# Design review: a minibinder against a bacterial acyl-CoA dehydrogenase/oxidase C-terminal domain-containing protein

Target sequence: MVSFDFNRAFIALCAVGAALQSLEETVEYTKTRQAFGRPLAKFEGVSFQVAEHLTVLEGARLIAYKCLWLKDQGLPHTKESAMSKWLGPKAAVEAIHACLILHGHYGYNQESPLEQRMRDVIGLEIGDGPPEIMKGIVAREVYGREFMSYR

Starting minibinder, 94 residues: MSLREVFRILSEEARNNSDFDFEDLMELAGENLEAMRILDYFFRYGFRHGMSFDEIIEYIIDVLRNGADEDELREVVRDHYSDIDEDEFDRLFR

Computed backbone of the complex, before any changes:
């Protein structure tokens, strides 16, 4: 039987993995794809998007690993589990979407895995506790039950 | 434990349970940080090679069941560190 908290951290890592791979492929694409006579990679509007998405994804990845480490230490980890579950898939959806935009026509066709990865990650975001439930868990850990919102 | 030792343990668990599935894999991953690292490598490898989420899960289980052959693990990890030379990789993959 698998702990609910571990399922959520693993789901986050799967989603982040799909997005990290998508970003890696997109980085290589932007080195060769041109706009206005320059590779896309030379526009800050492109490279800064990559940097921002990578940063958030690595953060989500580290939160998932922190959850697992806390479990190994016998320490409370419910908050980190919930944090990783809502952030991982959300960050992955946003990163893969940015990848699709940067690839243009080719990024949204049958020859590209980006469409399948997007569907996979959206499924991970919805399954095993949607974002609103996860955020409620985090808020409960921060404020305590006394200040829980009415739903 | 080393990455290789954990892989061997996961393979043994998969072979000893004919019904070994994704839930069992998640449970084992939740008990060991190195097991999670192995899965992370396999997911990155699978996505890079055009596999869907479900295909990657089947791939991992197939690899674990069909042997403790570290060649597949080595290939998967090597793919992640494809830009370093063989001597440097060997030091990483010990």
């Amino acid at each position: 039987m698998v702990s609910f908290d571990f399922n959520r951290a693993f789901i986050a890592l799967c989603a982040v993995g799909a997005a990290l791979q998508s970003l890696e492929e997109t980085v290589e694409y932007t080195k060769t794809r041109q706009a206005f006579g320059r590779p896309l990679a030379k526009f800050e509007g492109v490279s800064f998007q990559v940097a921002e998405h990578l940063t958030v994804l690595e953060g989500a990845r580290l939160i998932a690993y922190k959850c697992l480490w806390l479990k190994d230490q016998g320490l409370p980890h419910t908050k980190e589990s919930a944090m990783s579950k809502w952030l991982g898939p959300k960050a992955a959806v946003e990163a893969i979407h940015a990848c699709l935009i940067l690839h243009g026509h080719y990024g949204y066709n049958q020859e590209s895995p980006l469409e399948q990865r997007m569907r996979d990650v959206i499924g991970l975001e919805i399954g095993d506790g949607p974002p609103e439930i996860m955020k409620g868990i985090v808020a409960r850990e921060v404020y305590g039950r006394e200040f829980m919102s009415y739903r | 434990m080393s990455l290789r030792e954990v892989f061997r343990i996961l393979s043994e668990e998969a072979r000893n349970n004919s019904d070994f599935d994704f839930e069992d894999l998640m449970e084992l991953a939740g008990e060991n940080l190195e097991a999670m690292r192995i899965l992370d490598y396999f997911f990155r490898y699978g996505f890079r090679h055009g596999m869907s989420f479900d295909e990657i899960i089947e791939y991992i289980i197939d690899v674990l069941r069909n042997g403790a052959d570290e060649d597949e693990l080595r290939e998967v990890v090597r793919d992640h560190y494809s830009d370093i030379d063989e001597d440097e990789f060997d030091r990483l993959f010990r």

The site lay on a helical face of the target, a bacterial acyl-CoA dehydrogenase/oxidase C-terminal domain-containing protein. Target residues Phe10, Leu13, Cys14, Gly17 and Ala18 formed a largely nonpolar strip, adjoined by Tyr65, Leu68 and Trp69. Around it lay the target's polar Gln21, Glu24, Arg61, Gln116, Arg117 and Asp120. All structures and binding outcomes described here were computed, not measured.

The starting binder laid helix 3 across this face, presenting nonpolar Leu33, Met36, Leu39, Phe43 and Phe47 alongside charged Asp40, Arg44 and Arg48. Its helix 2 reached target Phe10, while its Phe53, at the start of helix 4, met target Cys14, Asp120 and Leu124. A script chose the mutations, and each design was built on and compared with the incumbent, the best design up to that point.

## Helix 3 and the center of the site

Phe43Leu+Arg44Lys was predicted to bind more weakly than the starting design. Binder Phe43 had rested against target Phe10 and Cys14, while binder Arg44 had lain over target Gly17 and formed a salt bridge with Glu24. Leucine offers less surface than phenylalanine, and lysine keeps the charge with fewer hydrogen-bonding options. The variant could not be placed reliably on the target, however, so neither difference could be tied to the loss.

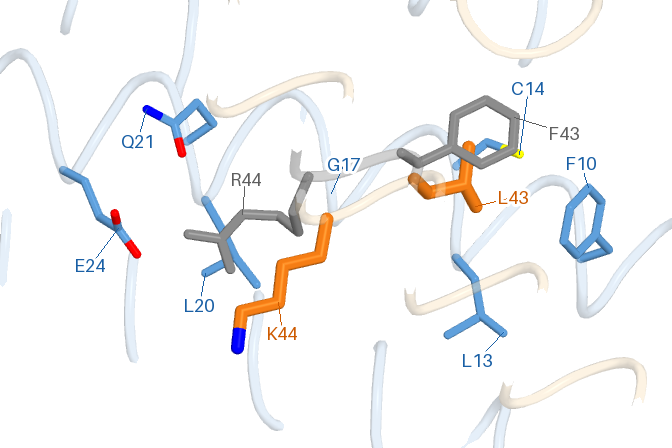
Phe43Leu+Arg44Lys, with old side chains in gray, new ones in orange, and target residues including Phe10, Cys14, Gly17 and Glu24 in blue. These views use one predicted model apiece and draw its polar contacts as dashes; the text goes by what most predictions agree on, which may be fewer bonds.

Asp40Gln+Arg44His was also a poorer predicted binder. In the incumbent, Asp40 had made a salt bridge with target Arg61 and a hydrogen bond to target Tyr65. No dependable binding geometry emerged for the variant. Neutral glutamine and mostly neutral histidine plausibly gave up the charge pairing with the target's Arg61 and Glu24.

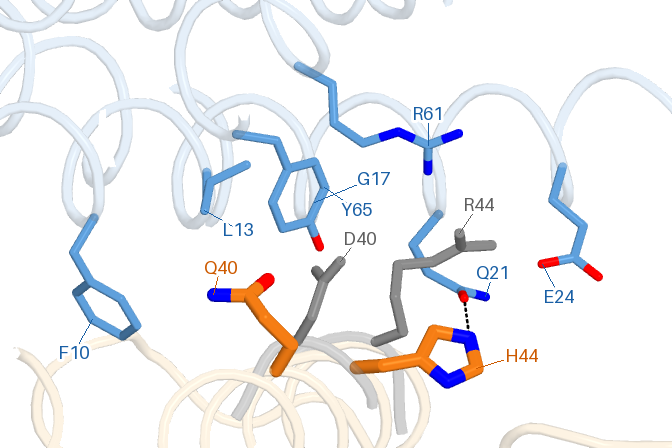
Asp40Gln+Arg44His beside target Gln21, Glu24, Arg61 and Tyr65.

With Glu23Tyr+Met36Tyr+Arg37Asp, the binder was predicted to bind more weakly, and its placement was uncertain. Binder Met36 had nestled among target Phe10, Leu13, Tyr65 and Leu68, whereas binder Glu23 only grazed the target's N-terminus and binder Arg37 only grazed target Tyr65. A rigid, bulky tyrosine may have fitted badly where flexible methionine had been, though the other mutations could have contributed.

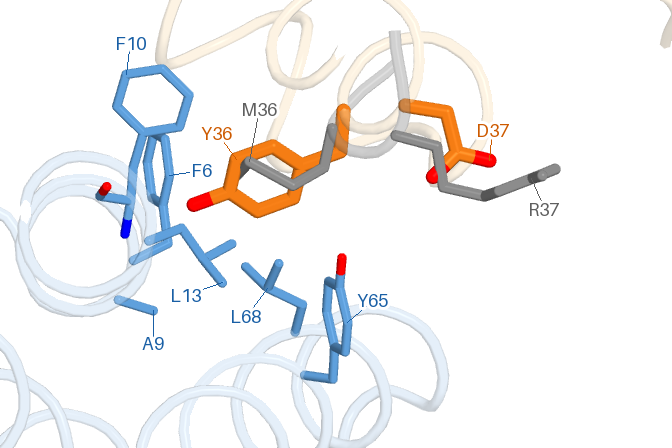
Met36Tyr and Arg37Asp near target Phe10, Leu13, Tyr65 and Leu68.

Asp40Glu+Arg48Lys was predicted to bind far more tightly and became the incumbent. Binder Glu40 kept the salt bridge to target Arg61 and the hydrogen bond to Tyr65, and its longer chain also lay against target Leu13 and Tyr65. Binder Lys48 still touched target Gln21 but lost arginine's hydrogen bond to it and the salt bridge to target Glu24. Elsewhere, binder Phe43, Phe47 and Ile57 gained contact with target Leu13, Cys14 and Phe10, respectively. Glutamate's extra methylene probably let the helix sit more snugly while keeping its polar partners, although neither mutation was tested alone.

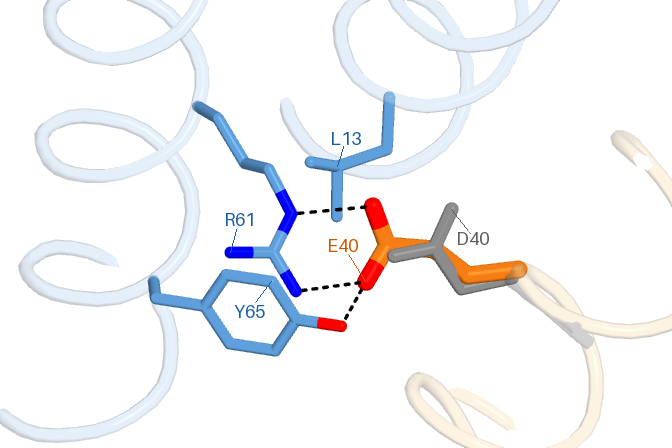
Asp40Glu with target Leu13, Arg61 and Tyr65.

## Helix 3 and its flanking helices

Met26Ser+Arg44Phe was a far poorer predicted binder than the new incumbent. On helix 2, binder Ser26 preserved contact with target Asn7 and Phe10 and added a hydrogen bond to the Asn7 backbone. Binder Arg44 had stretched along target Gly17, Leu20 and Gln21, hydrogen bonding to Gln21 and pairing with Glu24; phenylalanine reached only Leu20. The recently gained contacts of binder Phe43, Phe47 and Ile57 also disappeared. Losing arginine's combination of reach and charge seemed the likelier cause.

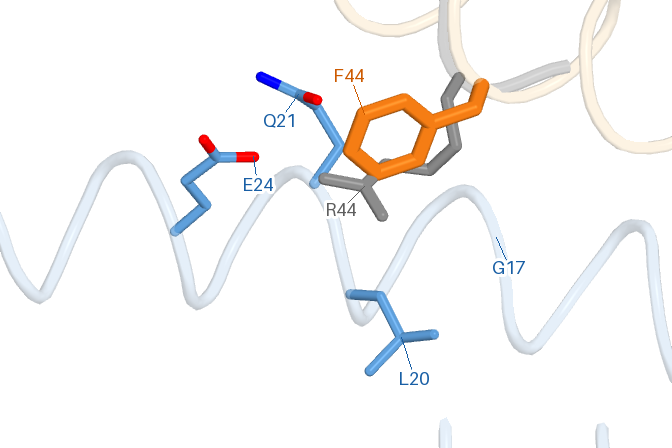
Arg44Phe with target Gly17, Leu20, Gln21 and Glu24.

Leu33Tyr+Phe53His was predicted to bind much more weakly. Binder Leu33 had fitted against target Tyr65, Leu68 and Trp69, of which tyrosine retained only Tyr65. Binder His53 kept phenylalanine's contacts with target Cys14, Asp120 and Leu124, including the backbone hydrogen bond to Asp120, but binder Phe43 and Ile57 parted from target Leu13 and Phe10. Either a poor fit at position 33 or a more polar ring at 53 could have been responsible.

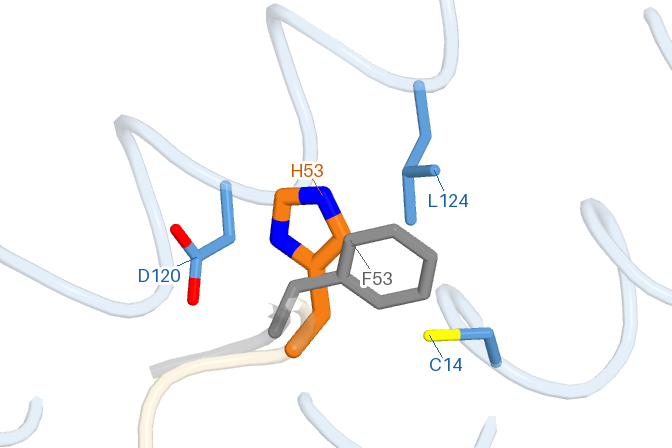
Phe53His with target Cys14, Asp120 and Leu124.

Met36Leu+Ser52Asn gave a poorer predicted binder. Binder Leu36 touched the same target residues as methionine, and Asn52, in the binder's loop, still met target Gln116, so the direct contacts did not explain the result. Binder Phe43, Phe47 and Ile57 did lose target Leu13, Cys14 and Phe10, respectively, suggesting a small shift in seating.

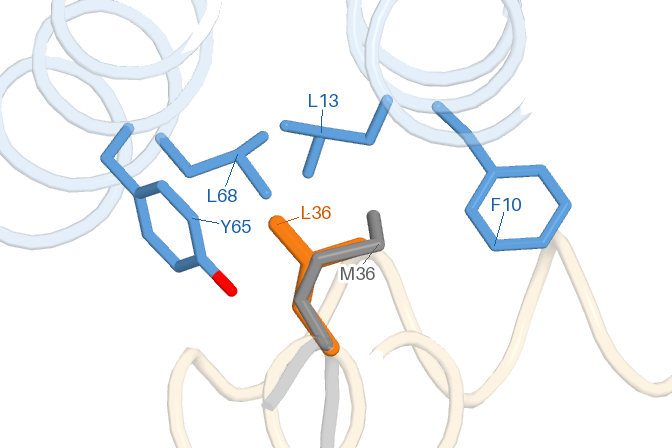
Met36Leu among target Phe10, Leu13, Tyr65 and Leu68.

## Along the target helix from Phe10 to Glu24

Phe43Leu+Arg44Ser was predicted to bind more weakly. Binder Phe43 had covered target Phe10, Leu13 and Cys14, but leucine reached only Cys14. Binder Ser44 merely brushed target Gln21, giving up arginine's packing, hydrogen bond and salt bridge. Binder Phe47 and Ile57 also lost target Cys14 and Phe10. Both side chains had shrunk, and this design alone could not apportion the cost.

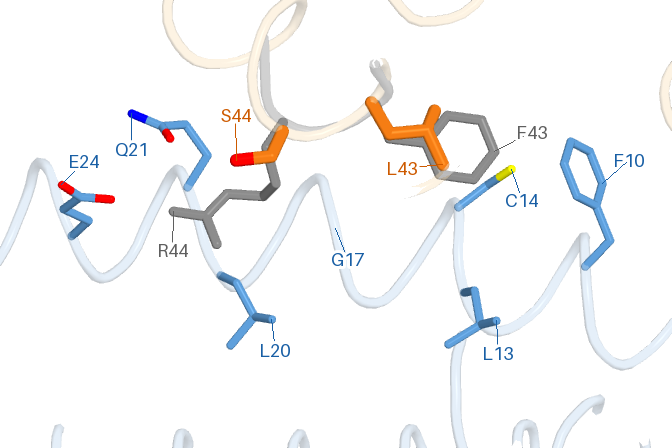
Phe43Leu+Arg44Ser along target Phe10, Leu13, Cys14, Gly17, Leu20, Gln21 and Glu24.

Met26Gly+Phe43Leu was a better predicted binder, and both mutations were carried forward. The contacts did not account for the gain. Binder Met26 had leaned on target Asn7 and Phe10, whereas glycine only skimmed them and Phe6. Binder Leu43 again reached only target Cys14, and the same contacts of binder Phe47 and Ile57 were lost. Removing bulk at 26 may have eased helix 2 against the target. Because Leu43 was tolerated here, the Arg44 mutations became the stronger suspects in the earlier designs containing it.

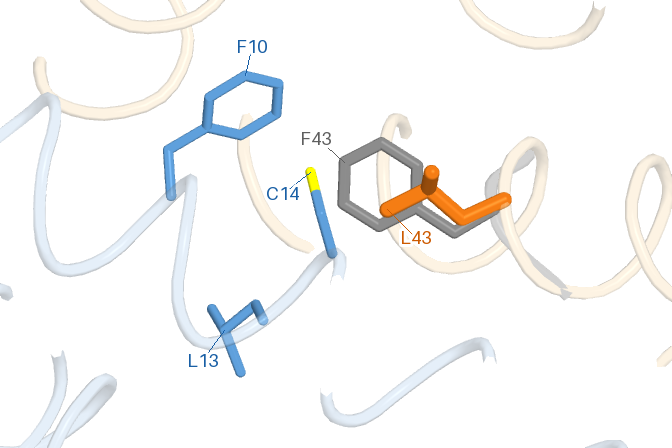
Phe43Leu with target Phe10, Leu13 and Cys14.

Against this incumbent, Glu40Phe+Leu43Lys was predicted to bind far more weakly, with no trustworthy arrangement of the complex. Phenylalanine could not reproduce binder Glu40's polar bonds to target Arg61 and Tyr65. Lysine introduced a charge where binder Leu43 had met target Cys14, and burying an unpaired charge is generally costly. Either could have unseated the binder.

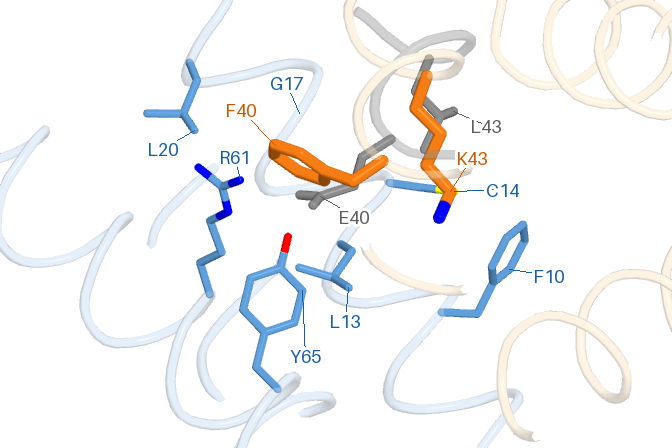
Glu40Phe+Leu43Lys near target Leu13, Cys14, Arg61 and Tyr65.

Glu31Asp+Leu33Ala+Arg44Leu came out as a poorer predicted binder. Binder Glu31 had hardly reached target Asp72, while Asp31 formed a salt bridge with target Lys71. However, binder Ala33 lost target Leu68 and kept only Tyr65, and binder Leu44 kept target Gly17 but lost Leu20, Gln21 and Glu24. The new salt bridge at the edge apparently did not repay those losses.

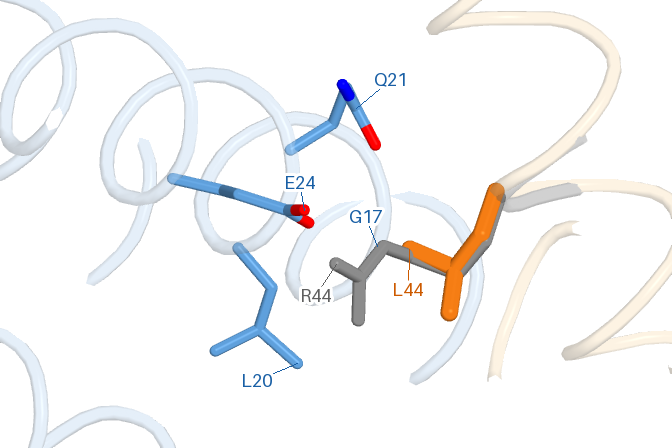
Arg44Leu with target Gly17, Leu20, Gln21 and Glu24.

## Around target Phe10, Arg61 and Tyr65

Met36Gln+Glu40Arg+Leu43Gly was a much poorer predicted binder and had no well-defined position on the target. Glutamine put a polar amide where binder Met36 had filled a nonpolar pocket, arginine reversed the charge facing target Arg61, and glycine removed the side chain that had met target Cys14. Each was a plausible liability, and their effects could not be separated.

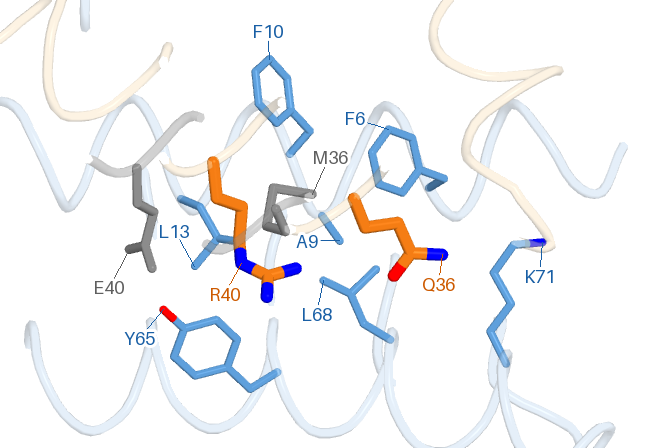
Met36Gln and Glu40Arg near target Phe10, Leu13, Tyr65 and Leu68.

Phe22Tyr+Glu27Gln+Glu40Arg was likewise predicted to bind far more weakly, and its new contacts could not be assigned with confidence. Binder Phe22 had lain against target Phe10 and Ile11, while binder Glu27 had only fleeting contact with target Ser3, Phe6 and Asn7. Repulsion between binder Arg40 and target Arg61 would explain both this design and the previous one, although the added hydroxyl at 22 may also have hurt.

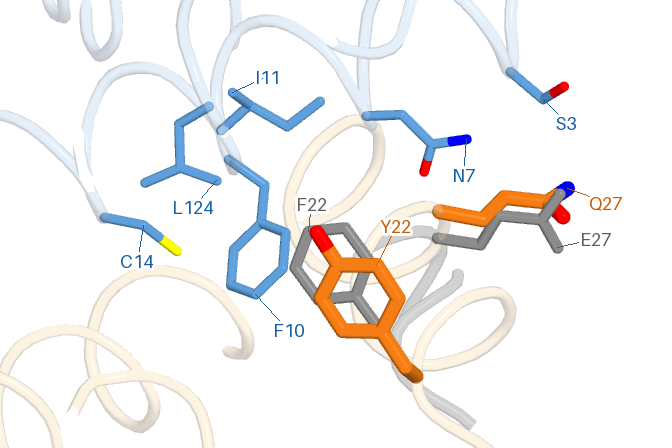
Phe22Tyr and Glu27Gln, with the variant laid onto the incumbent's pose, near target Ser3, Asn7, Phe10 and Ile11.

Gly26Leu+Ser52Arg produced a far poorer predicted binder. Binder Leu26 pressed against target Phe6 and Phe10, which glycine had only skimmed, and binder Arg52 kept the loop's contact with target Gln116. Meanwhile, binder Leu25 lost target Phe10 and binder Phe53 lost target Leu124. The larger side chains may have propped their neighbors away from the surface, so that contact gained at one position cost contact next door.

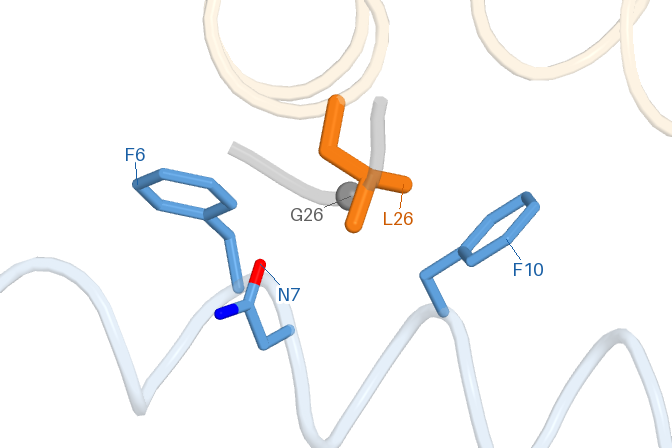
Gly26Leu with target Phe6, Asn7 and Phe10.

Phe22Ser+Glu27Asp+Glu40Asp was predicted to bind much more weakly. Binder Ser22 touched target Phe6 instead of Phe10 and Ile11, and binder Asp27 had no lasting contact. Binder Asp40 retained the polar bonds to target Arg61 and Tyr65 but no longer packed against Tyr65. Binder Arg44 lost its packing against target Gln21, though binder Ile57 regained target Phe10. The result fitted a preference for glutamate's length at 40, but removing the ring at 22 could have mattered as much.

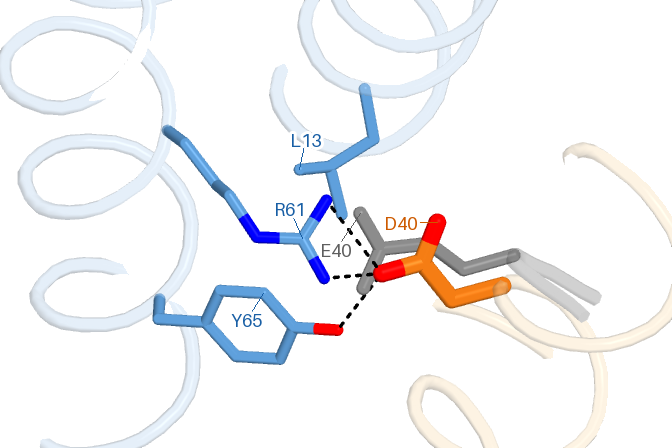
Glu40Asp with target Leu13, Arg61 and Tyr65.

## Outlying positions and the junction of helices 2 and 3

Tyr59Lys+Glu88Asp was predicted to bind about as tightly as the incumbent and was not carried forward. Neither position, on binder helices 4 and 6, engaged the target consistently before or after. Elsewhere, binder Phe22 and Glu27 gained target Cys14 and Ser3, binder Leu33 lost target Tyr65, and binder Glu23 approached the like-charged target Asp128. These shifts had no evident net effect.

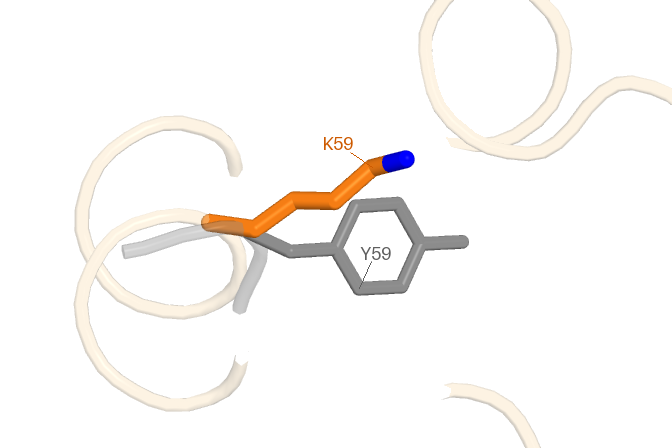
Tyr59Lys, with no target residue close enough to be drawn.

Leu10Ile+Gly30Ser+Leu33Ile was predicted to bind more tightly and replaced the incumbent. Binder Gly30 had made only glancing contact with target Phe6, Leu68 and Lys71. Serine settled against target Phe6 and hydrogen bonded to its backbone, while the serine's own backbone bonded to target Lys71. Binder Ile33 kept target Tyr65 and exchanged Leu68 for Trp69, and binder position 10, on helix 1, remained outside the interface. The new hydrogen bonds were the most apparent explanation, although Gly30Ser was not tested alone.

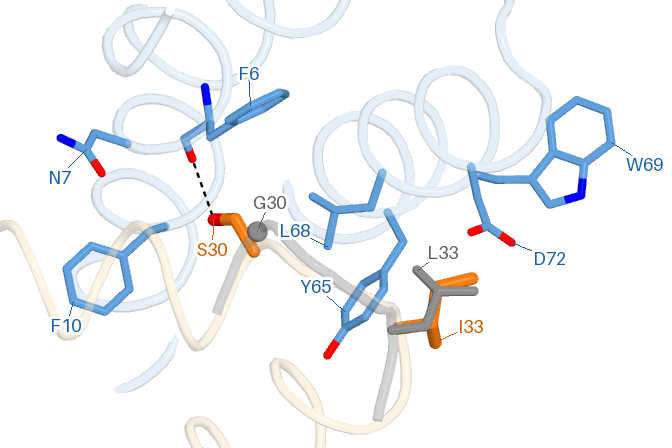
Gly30Ser and Leu33Ile near target Phe6, Tyr65, Leu68 and Trp69.

## The whole interface

That design was the best overall and a far better predicted binder than the start. It carried Leu10Ile+Met26Gly+Gly30Ser+Leu33Ile+Asp40Glu+Phe43Leu+Arg48Lys.

Final sequence: MSLREVFRIISEEARNNSDFDFEDLGELASENIEAMRILEYFLRYGFKHGMSFDEIIEYIIDVLRNGADEDELREVVRDHYSDIDEDEFDRLFR

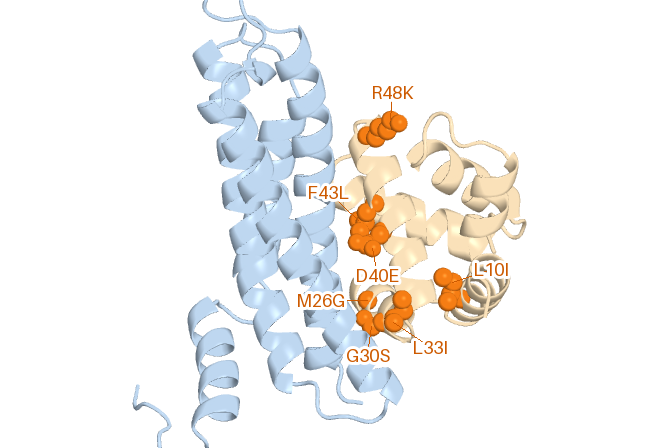
The final complex, with the target in pale blue, the binder in pale orange, and side chains that differ from the start as orange spheres.

The predictions favored a binder whose helix 3 covered the nonpolar strip and paired with the charges beside it. Because mutations always came in groups, the preferences at single positions remained inferences. Binder position 40 did best with glutamate, reaching target Arg61 and Tyr65, and position 44 with arginine, spanning target Gly17 to Glu24. Every design that replaced either was a poorer predicted binder, whereas the salt bridge from binder position 48 could be spared.

For nonpolar packing, the predictions favored flexible methionine at binder position 36, isoleucine or leucine at 33, and leucine or phenylalanine at 43. Binder Phe47, never varied, covered target Gly17 and Ala18, while binder Phe22 and Phe53 held the flanks at target Phe10 and Leu124. Where helix 2 passed target Phe6 and Asn7, the best design had small residues, glycine at 26 and serine at 30.

The changes to avoid, judging by the weaker predicted binders, were removing or reversing the charge at binder position 40, replacing Arg44, putting polar or charged side chains at 36 or 43, using tyrosine or alanine at 33, and adding bulk at 26 and 52.